# Shaping a minibinder for a Motilibacter BON domain-containing protein

The target, a BON domain-containing protein from Motilibacter (possibly one domain of it): MSNWLTTARGNLVNLEQCVSIYVEQVPSDGAWGLRAEVVAGPANTVLGLGRFADEASARLALDAVRKRVAGLTSAHLDLRDEPSNW

The starting design, a helical minibinder of 90 residues: SLERRFARIVARMTPSERVDLIELLWDEFEAAEKAGPFGGMKSEEDAREVRRLLQRASAEGSNTAHYPAEIRDVVRLFPEGSEAALRRAQ

Modelled complex:
Amino acid sequence: MSNWLTTARGNLVNLEQCVSIYVEQVPSDGAWGLRAEVVAGPANTVLGLGRFADEASARLALDAVRKRVAGLTSAHLDLRDEPSNW
Amino acid sequence: SLERRFARIVARMTPSERVDLIELLWDEFEAAEKAGPFGGMKSEEDAREVRRLLQRASAEGSNTAHYPAEIRDVVRLFPEGSEAALRRAQ
Repeated sequence: MSNWLTTARGNLVNLEQCVSIYVEQVPSDGAWGLRAEVVAGPANTVLGLGRFADEASARLALDAVRKRVAGLTSAHLDLRDEPSNW
Repeated sequence: SLERRFARIVARMTPSERVDLIELLWDEFEAAEKAGPFGGMKSEEDAREVRRLLQRASAEGSNTAHYPAEIRDVVRLFPEGSEAALRRAQ
């Protein structure tokens, strides 16, 4: 099973390489980021997966990722298709 | 210089702050493109290059090994927007 995600900026991320996926509010403008921490050498790298206008939208996107990782959905997850992208 | 100040500030940023800055650079770039054909950049070619650099920065995230060269080039080609993004990040 492929566990790849297309980010809001159109990059591909391998979900099997993510050690955590989380929602975090951006202090500078109050937007809500969906982010992943991936293994990349001695310190993990943080990737921005998507940016959302409110917490509820970011959490819906996180739930979509959870379902994909859990095998509850099989279609490619493309965050450019999620509603309320920033 | 703006590039040197940018590098110094970025060196102290957390991974989350680096990702924030990349998104703020995108915001300023997109606003500039909306405001006019070049958005204060010298040419359409420069705007295209800034977009390419920001796309790569987004793909790399907070990775400090690759950050300086790409962001330095964004700052050089898009100084007004880069300064605005940095101000917002602080």

The site spans target strands carrying N11, E24, V26, R35, T45, V46, L47 and R51, and loops carrying R9, S28, D29 and N44. The binder meets it mainly with helix 2, helped by helices 3 and 4.

Every structure here, and every gain, loss or tie, is computed rather than measured. All mutations are in the binder, and each variant is built on and compared with the template, the best design so far.

## Helices 3 and 4 and their neighbors

Problem: What does N to P at position 63, in helix 4, do to the starting design?

Solution: Predicted binding is reduced. The asparagine only grazes target T45, and the proline does little more than brush T45 and N44. Meanwhile binder S62 loses a hydrogen bond to the backbone of target V46, a possible reason for the decline.

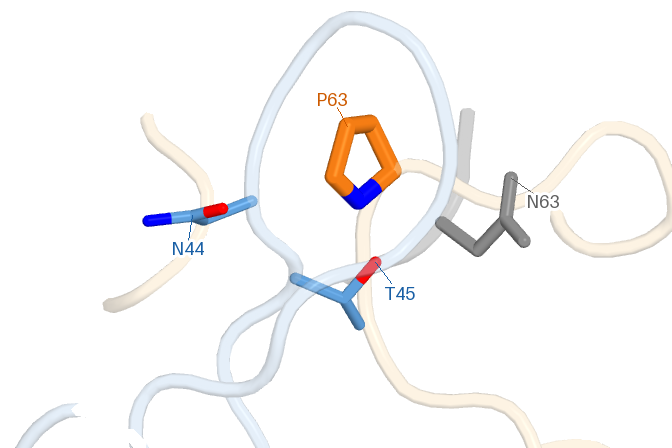
N to P at position 63 beside target N44 and T45, with the old side chain gray, the new one orange and target residues blue. The close-ups each come from a single predicted structure, whose polar contacts are dashed; the text follows the consensus of the predictions, so the two can differ.

Problem: How does S to E at position 58, in helix 3, fare?

Solution: Predicted affinity decreases sharply. Like the serine, the glutamate rests against target R9, and it adds a hydrogen bond to target N11. Binder E23 trades its salt bridge with target R9 for one with R35. These contacts do not readily explain so large a loss.

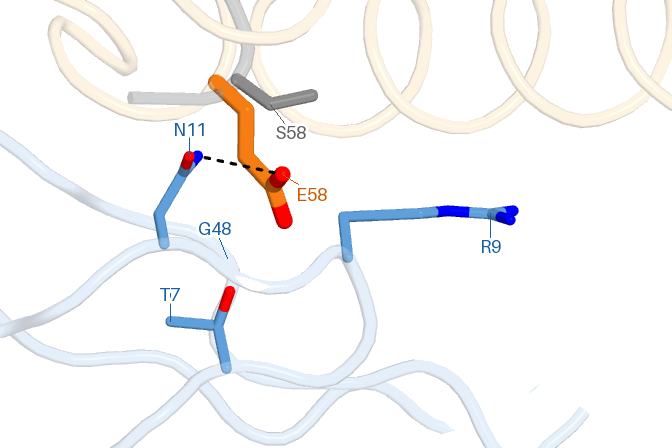
S to E at position 58, with target R9 and N11.

Problem: What follows from pairing E to Q at position 23 with A to L at position 59?

Solution: The variant comes out far behind in the prediction, with no reliable binding mode. In the template, binder E23 forms salt bridges with target R9 and R51, while binder A59 sits lightly against target N11 and L47. Lost charge or added bulk could be responsible.

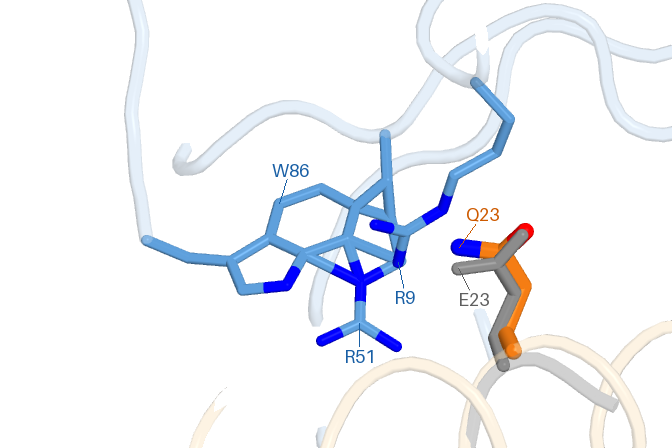
E to Q at position 23, with target R9, R51 and W86.

## Helix 2 and the acidic loop

Problem: What about L to Q at position 24, in helix 2, with E to F at position 70, in helix 5?

Solution: The pair is predicted to improve binding and becomes the template. Binder L24 only skims target S28, D29 and R51, whereas glutamine hydrogen-bonds to S28 and D29, as suits a polar loop. Position 70 has no lasting target contact either way. Binder R88 leaves both its salt bridge with target D29 and the like-charged R51, while binder D20 nears the acidic target E24. Neither mutation can be credited alone.

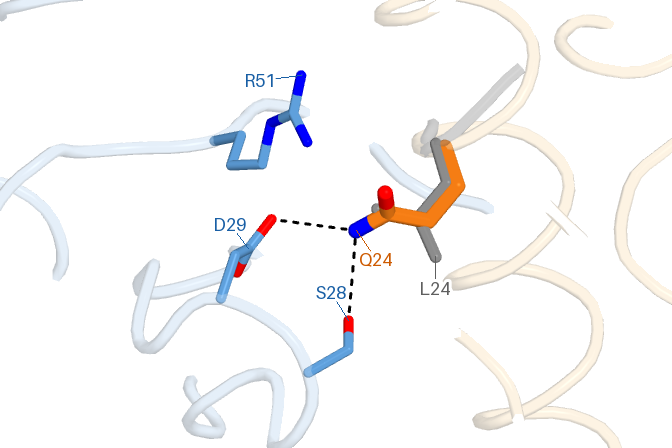
L to Q at position 24, with target S28, D29 and R51.

Problem: Does D to E at position 20, in helix 2, make a difference?

Solution: It is predicted to impair binding severely. The glutamate keeps the aspartate's packing on target V26 and salt bridge with R35, and also pairs with R51. Binder S62 gains hydrogen bonds to target T45. However, the longer acid now lies near target D29 instead of E24, and that repulsion may be costlier.

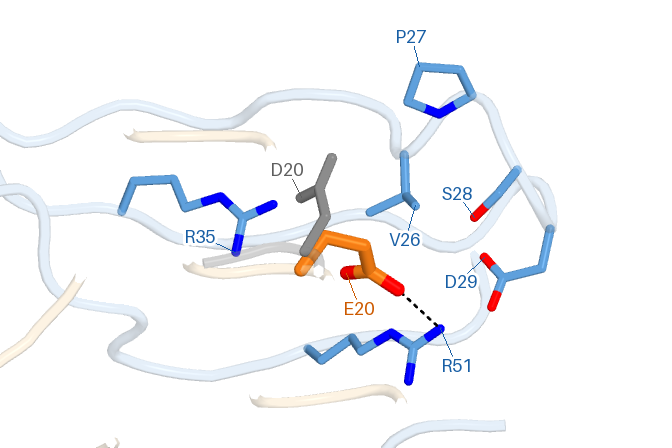
D to E at position 20, with target V26, D29, R35 and R51.

## The strand around target V46

Problem: What happens with G to M at position 61, in the loop before helix 4?

Solution: The variant is markedly inferior by the score. Glycine lies lightly along target T45, V46 and L47. Methionine packs against L47, but binder A59 loses its packing on target N11. A large side chain may push this stretch of the binder out of place.

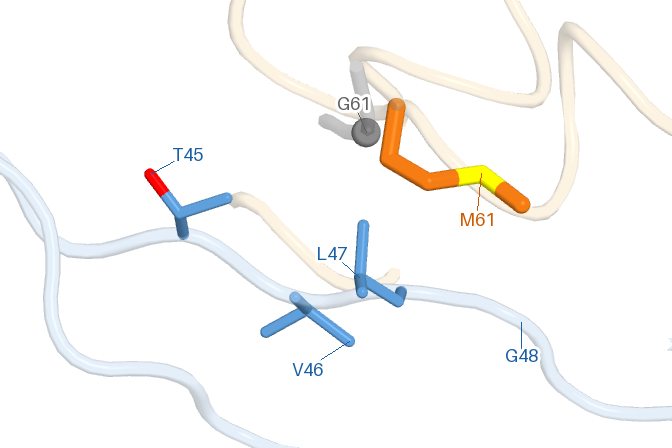
G to M at position 61, with target T45, V46 and L47.

Problem: And S to Y at position 62, in helix 4?

Solution: Predicted binding is greatly reduced. Binder S62 makes two kinds of hydrogen bond to the backbone of target V46, one through its own backbone. Tyrosine makes neither and merely grazes target T45, and binder A59 again leaves target N11. The ring is probably too large for such a close approach.

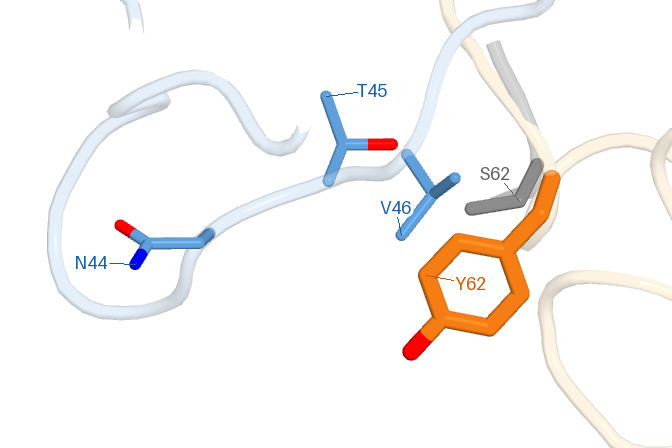
S to Y at position 62, with target N44, T45 and V46.

## The arginines and the adjoining strand

Problem: How does helix 2 respond to P to A at position 15 plus E to A at position 23?

Solution: Predicted affinity decreases steeply, and no dependable complex emerges. The template's P15 packs against target V46, and its E23 both leans on target R51 and pairs with its charge. The alanines shrink both side chains and remove the charge, so the blame cannot be divided.

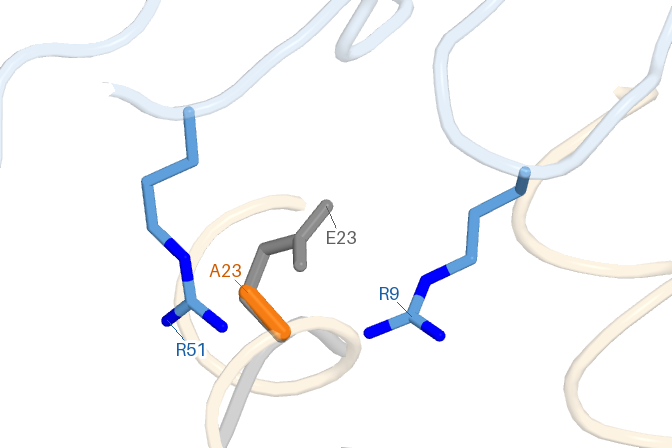
E to A at position 23, overlaid on the template's pose, with target R9 and R51.

Problem: What does E to D at position 23 do?

Solution: Predicted binding is essentially unchanged, and the template stays. Aspartate preserves the packing and salt bridge with target R51, suggesting that charge matters more than length here. Nearby, binder D20 gives up its salt bridge with target R35 and hydrogen-bonds to S28.

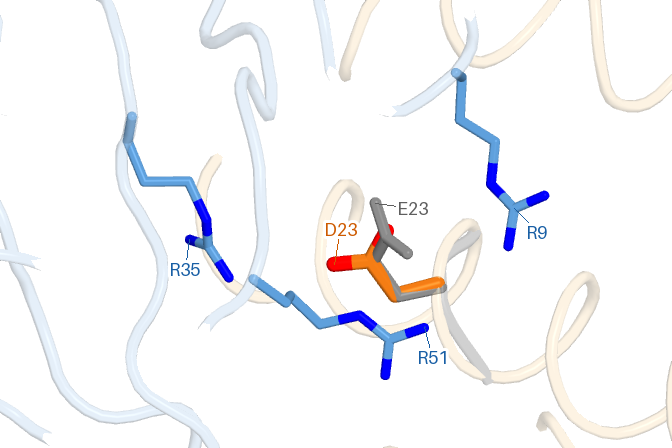
E to D at position 23, with target R9, R35 and R51.

Problem: Where does G to W at position 61 lead?

Solution: This variant falls far behind in the prediction. Tryptophan finds no stable contact where glycine skimmed the target strand. Binder S62 loses its backbone-to-backbone bond with target V46, and binder N63 its hydrogen bond to target T45. Binder Q55 gains one to the backbone of target R9, but bulk again seems to unseat the loop's neighbors.

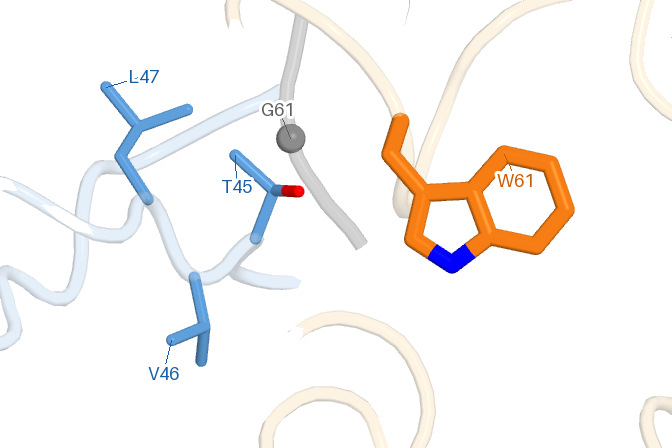
G to W at position 61, with target T45, V46 and L47.

Problem: What comes of E to K at position 23 together with A to Q at position 59?

Solution: The pair is predicted to impair binding badly, leaving the binder without a trustworthy placement. Lysine puts a positive charge where E23 paired with target R51, and glutamine enlarges a residue that packed against target N11. Repulsion, crowding or both could be at work.

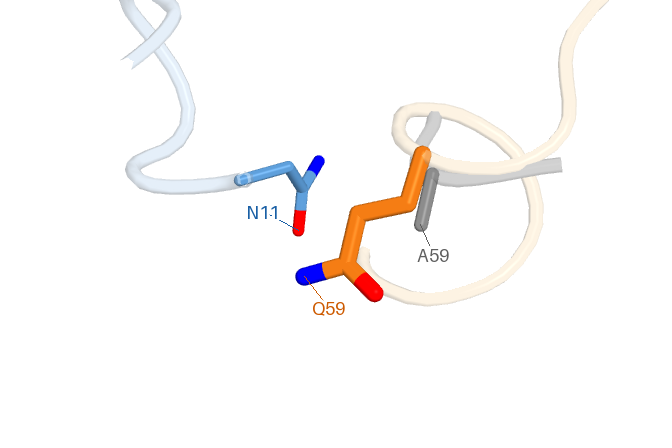
A to Q at position 59, overlaid on the template's pose, with target N11.

Problem: What if E to K at position 23 comes with D to V at position 27?

Solution: Predicted binding is again drastically reduced, and the pose is uncertain. Both binder acids formed salt bridges with target R51. Valine removes a charge close to the acidic target D29, but R51 probably suffers from losing both partners and facing a lysine.

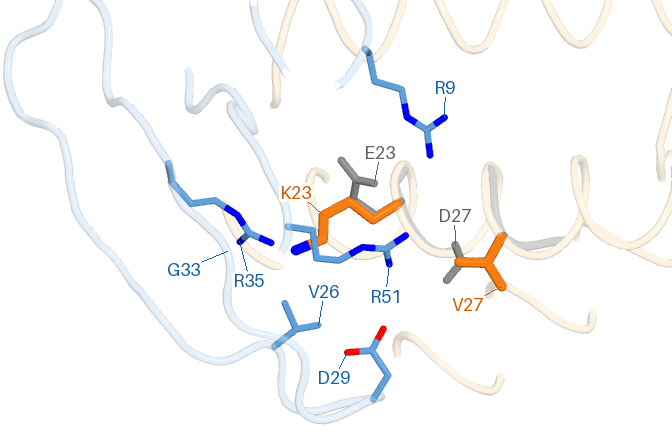
E to K at position 23 and D to V at position 27, overlaid on the template's pose, with target D29 and R51.

## Around target N44, T45 and V46

Problem: How does N to P at position 63 behave in the template carrying Q24 and F70?

Solution: Here predicted affinity increases, and the variant becomes the template. The asparagine's hydrogen bond to target T45 gives way to proline packing against target P42 and T45. Binder D20 also trades target R35 for S28. In the starting design this proline hardly made contact and cost binder S62 a bond, so its value appears to depend on how the binder sits.

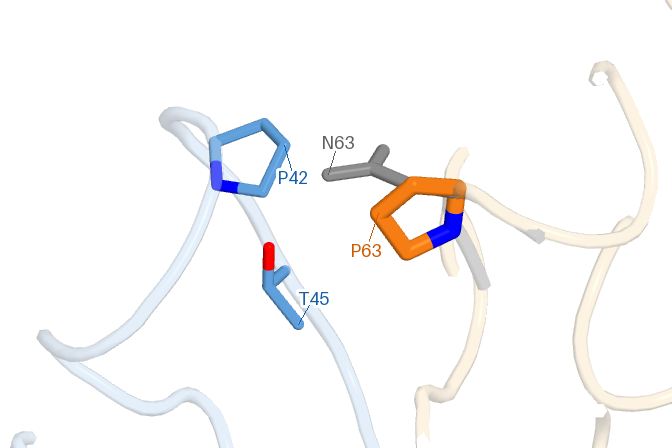
N to P at position 63, with target P42 and T45.

Problem: What is the effect of P to V at position 15, in helix 2?

Solution: The variant is far inferior by the score. Proline packs against target N44 and V46, while valine retains only V46. Farther along, binder E23 loses its packing and salt bridge with target R51, hinting that the proline helps position the whole helix.

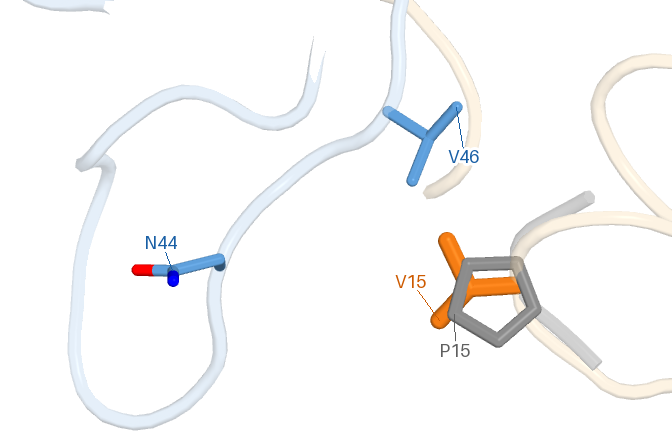
P to V at position 15, with target N44 and V46.

Problem: And P to I at position 15?

Solution: Predicted affinity decreases heavily, with no credible arrangement to inspect. Isoleucine is hydrophobic too, so the fit against target N44 and V46 seems to depend on proline's compact ring or rigid backbone.

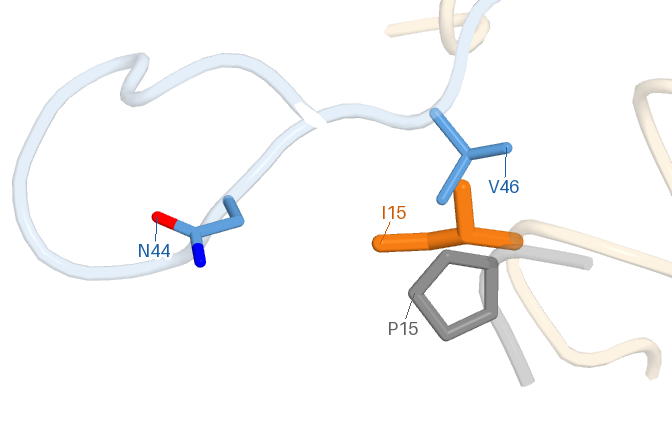
P to I at position 15, with target N44 and V46.

## The arginine face and the binder's periphery

Problem: What results from W to A at position 26 combined with G to L at position 61?

Solution: The pair is predicted to impair binding greatly, and no convincing complex forms. Binder W26 lay against target R9, a good match of aromatic ring and arginine, while binder G61 brushed target V46 and L47. Leucine may crowd the strand as methionine and tryptophan seem to, so the role of W26 remains unisolated.

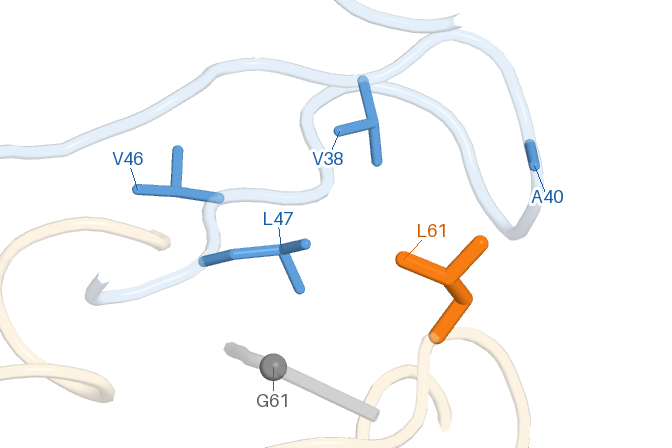
G to L at position 61, overlaid on the template's pose, with target V46 and L47.

Problem: What does E to Q at position 23 do by itself?

Solution: It comes out far behind in the prediction, without a well-defined pose. Glutamine is about the size of glutamate but cannot form its salt bridge with target R51. Given the tie with aspartate, this points strongly to the negative charge.

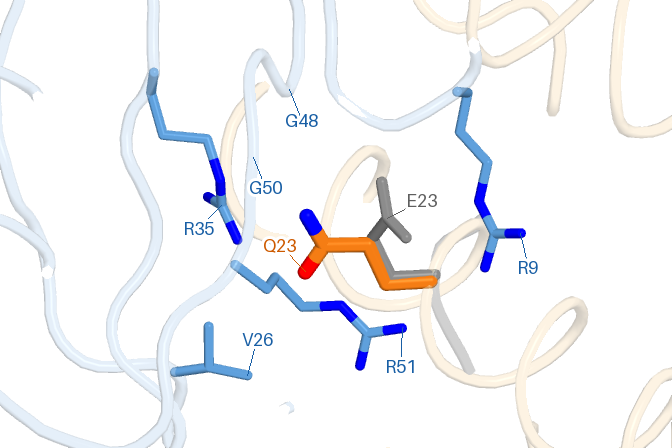
E to Q at position 23, overlaid on the template's pose, with target R9, R35 and R51.

Problem: Does S to A at position 82, in helix 6, matter?

Solution: The variant is superior by the score and becomes the template. Neither residue keeps contact with the target. Binder D20 regains its salt bridge with target R35 and releases S28, while binder S16 loses a hydrogen bond to R35. Alanine favors helices and may steady the fold, but the contacts offer no clear explanation.

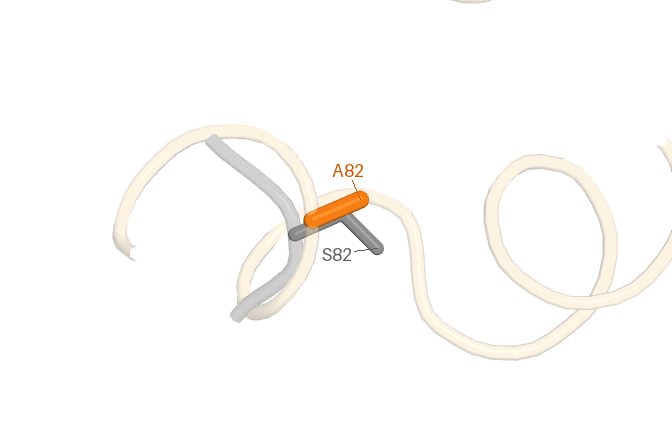
S to A at position 82, with no target residue close enough to draw.

## What this target wants

The best design carries L to Q at position 24, N to P at position 63, E to F at position 70 and S to A at position 82. It comes out far ahead of the start in the prediction, with a confidently modelled interface.

Its sequence: SLERRFARIVARMTPSERVDLIEQLWDEFEAAEKAGPFGGMKSEEDAREVRRLLQRASAEGSPTAHYPAFIRDVVRLFPEGAEAALRRAQ

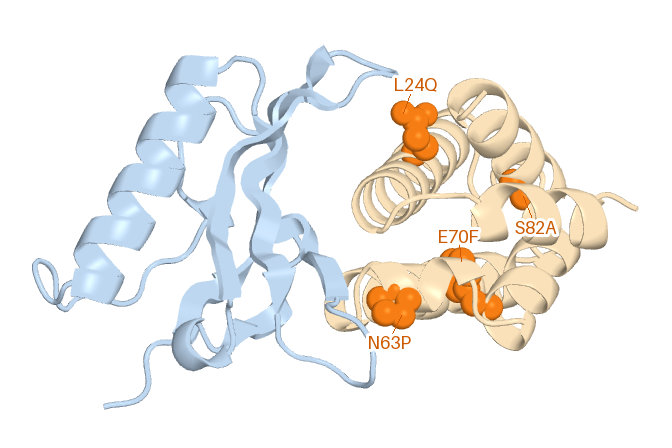
The final complex, with the target pale blue, the binder pale orange and side chains that differ from the start as orange spheres.

On helix 2, the predictions favor an acid at position 23, glutamate or aspartate, facing target R51. They prefer aspartate to glutamate at position 20, by target V26 and R35, and proline to valine or isoleucine at position 15, against target V46.

Along the target strand, they favor glycine at position 61 and serine at position 62, bonded to the backbone of V46. Proline at position 63 is favored where it can pack against target T45. Binder Q24 and F70 are supported only as a pair, and A82 presumably acts indirectly.

Other contacts persist without being tested alone. Binder S16 bonds to target E24, binder V19 packs against target R35 and V46, and binder A59 against target N11. Binder D27 pairs with target R51, and binder W26 and E30 flank target R9.

The predictions argue against a neutral or positive residue at position 23, glutamate in place of serine at position 58, and bulky side chains at positions 61 and 62, even when a mutation adds a contact.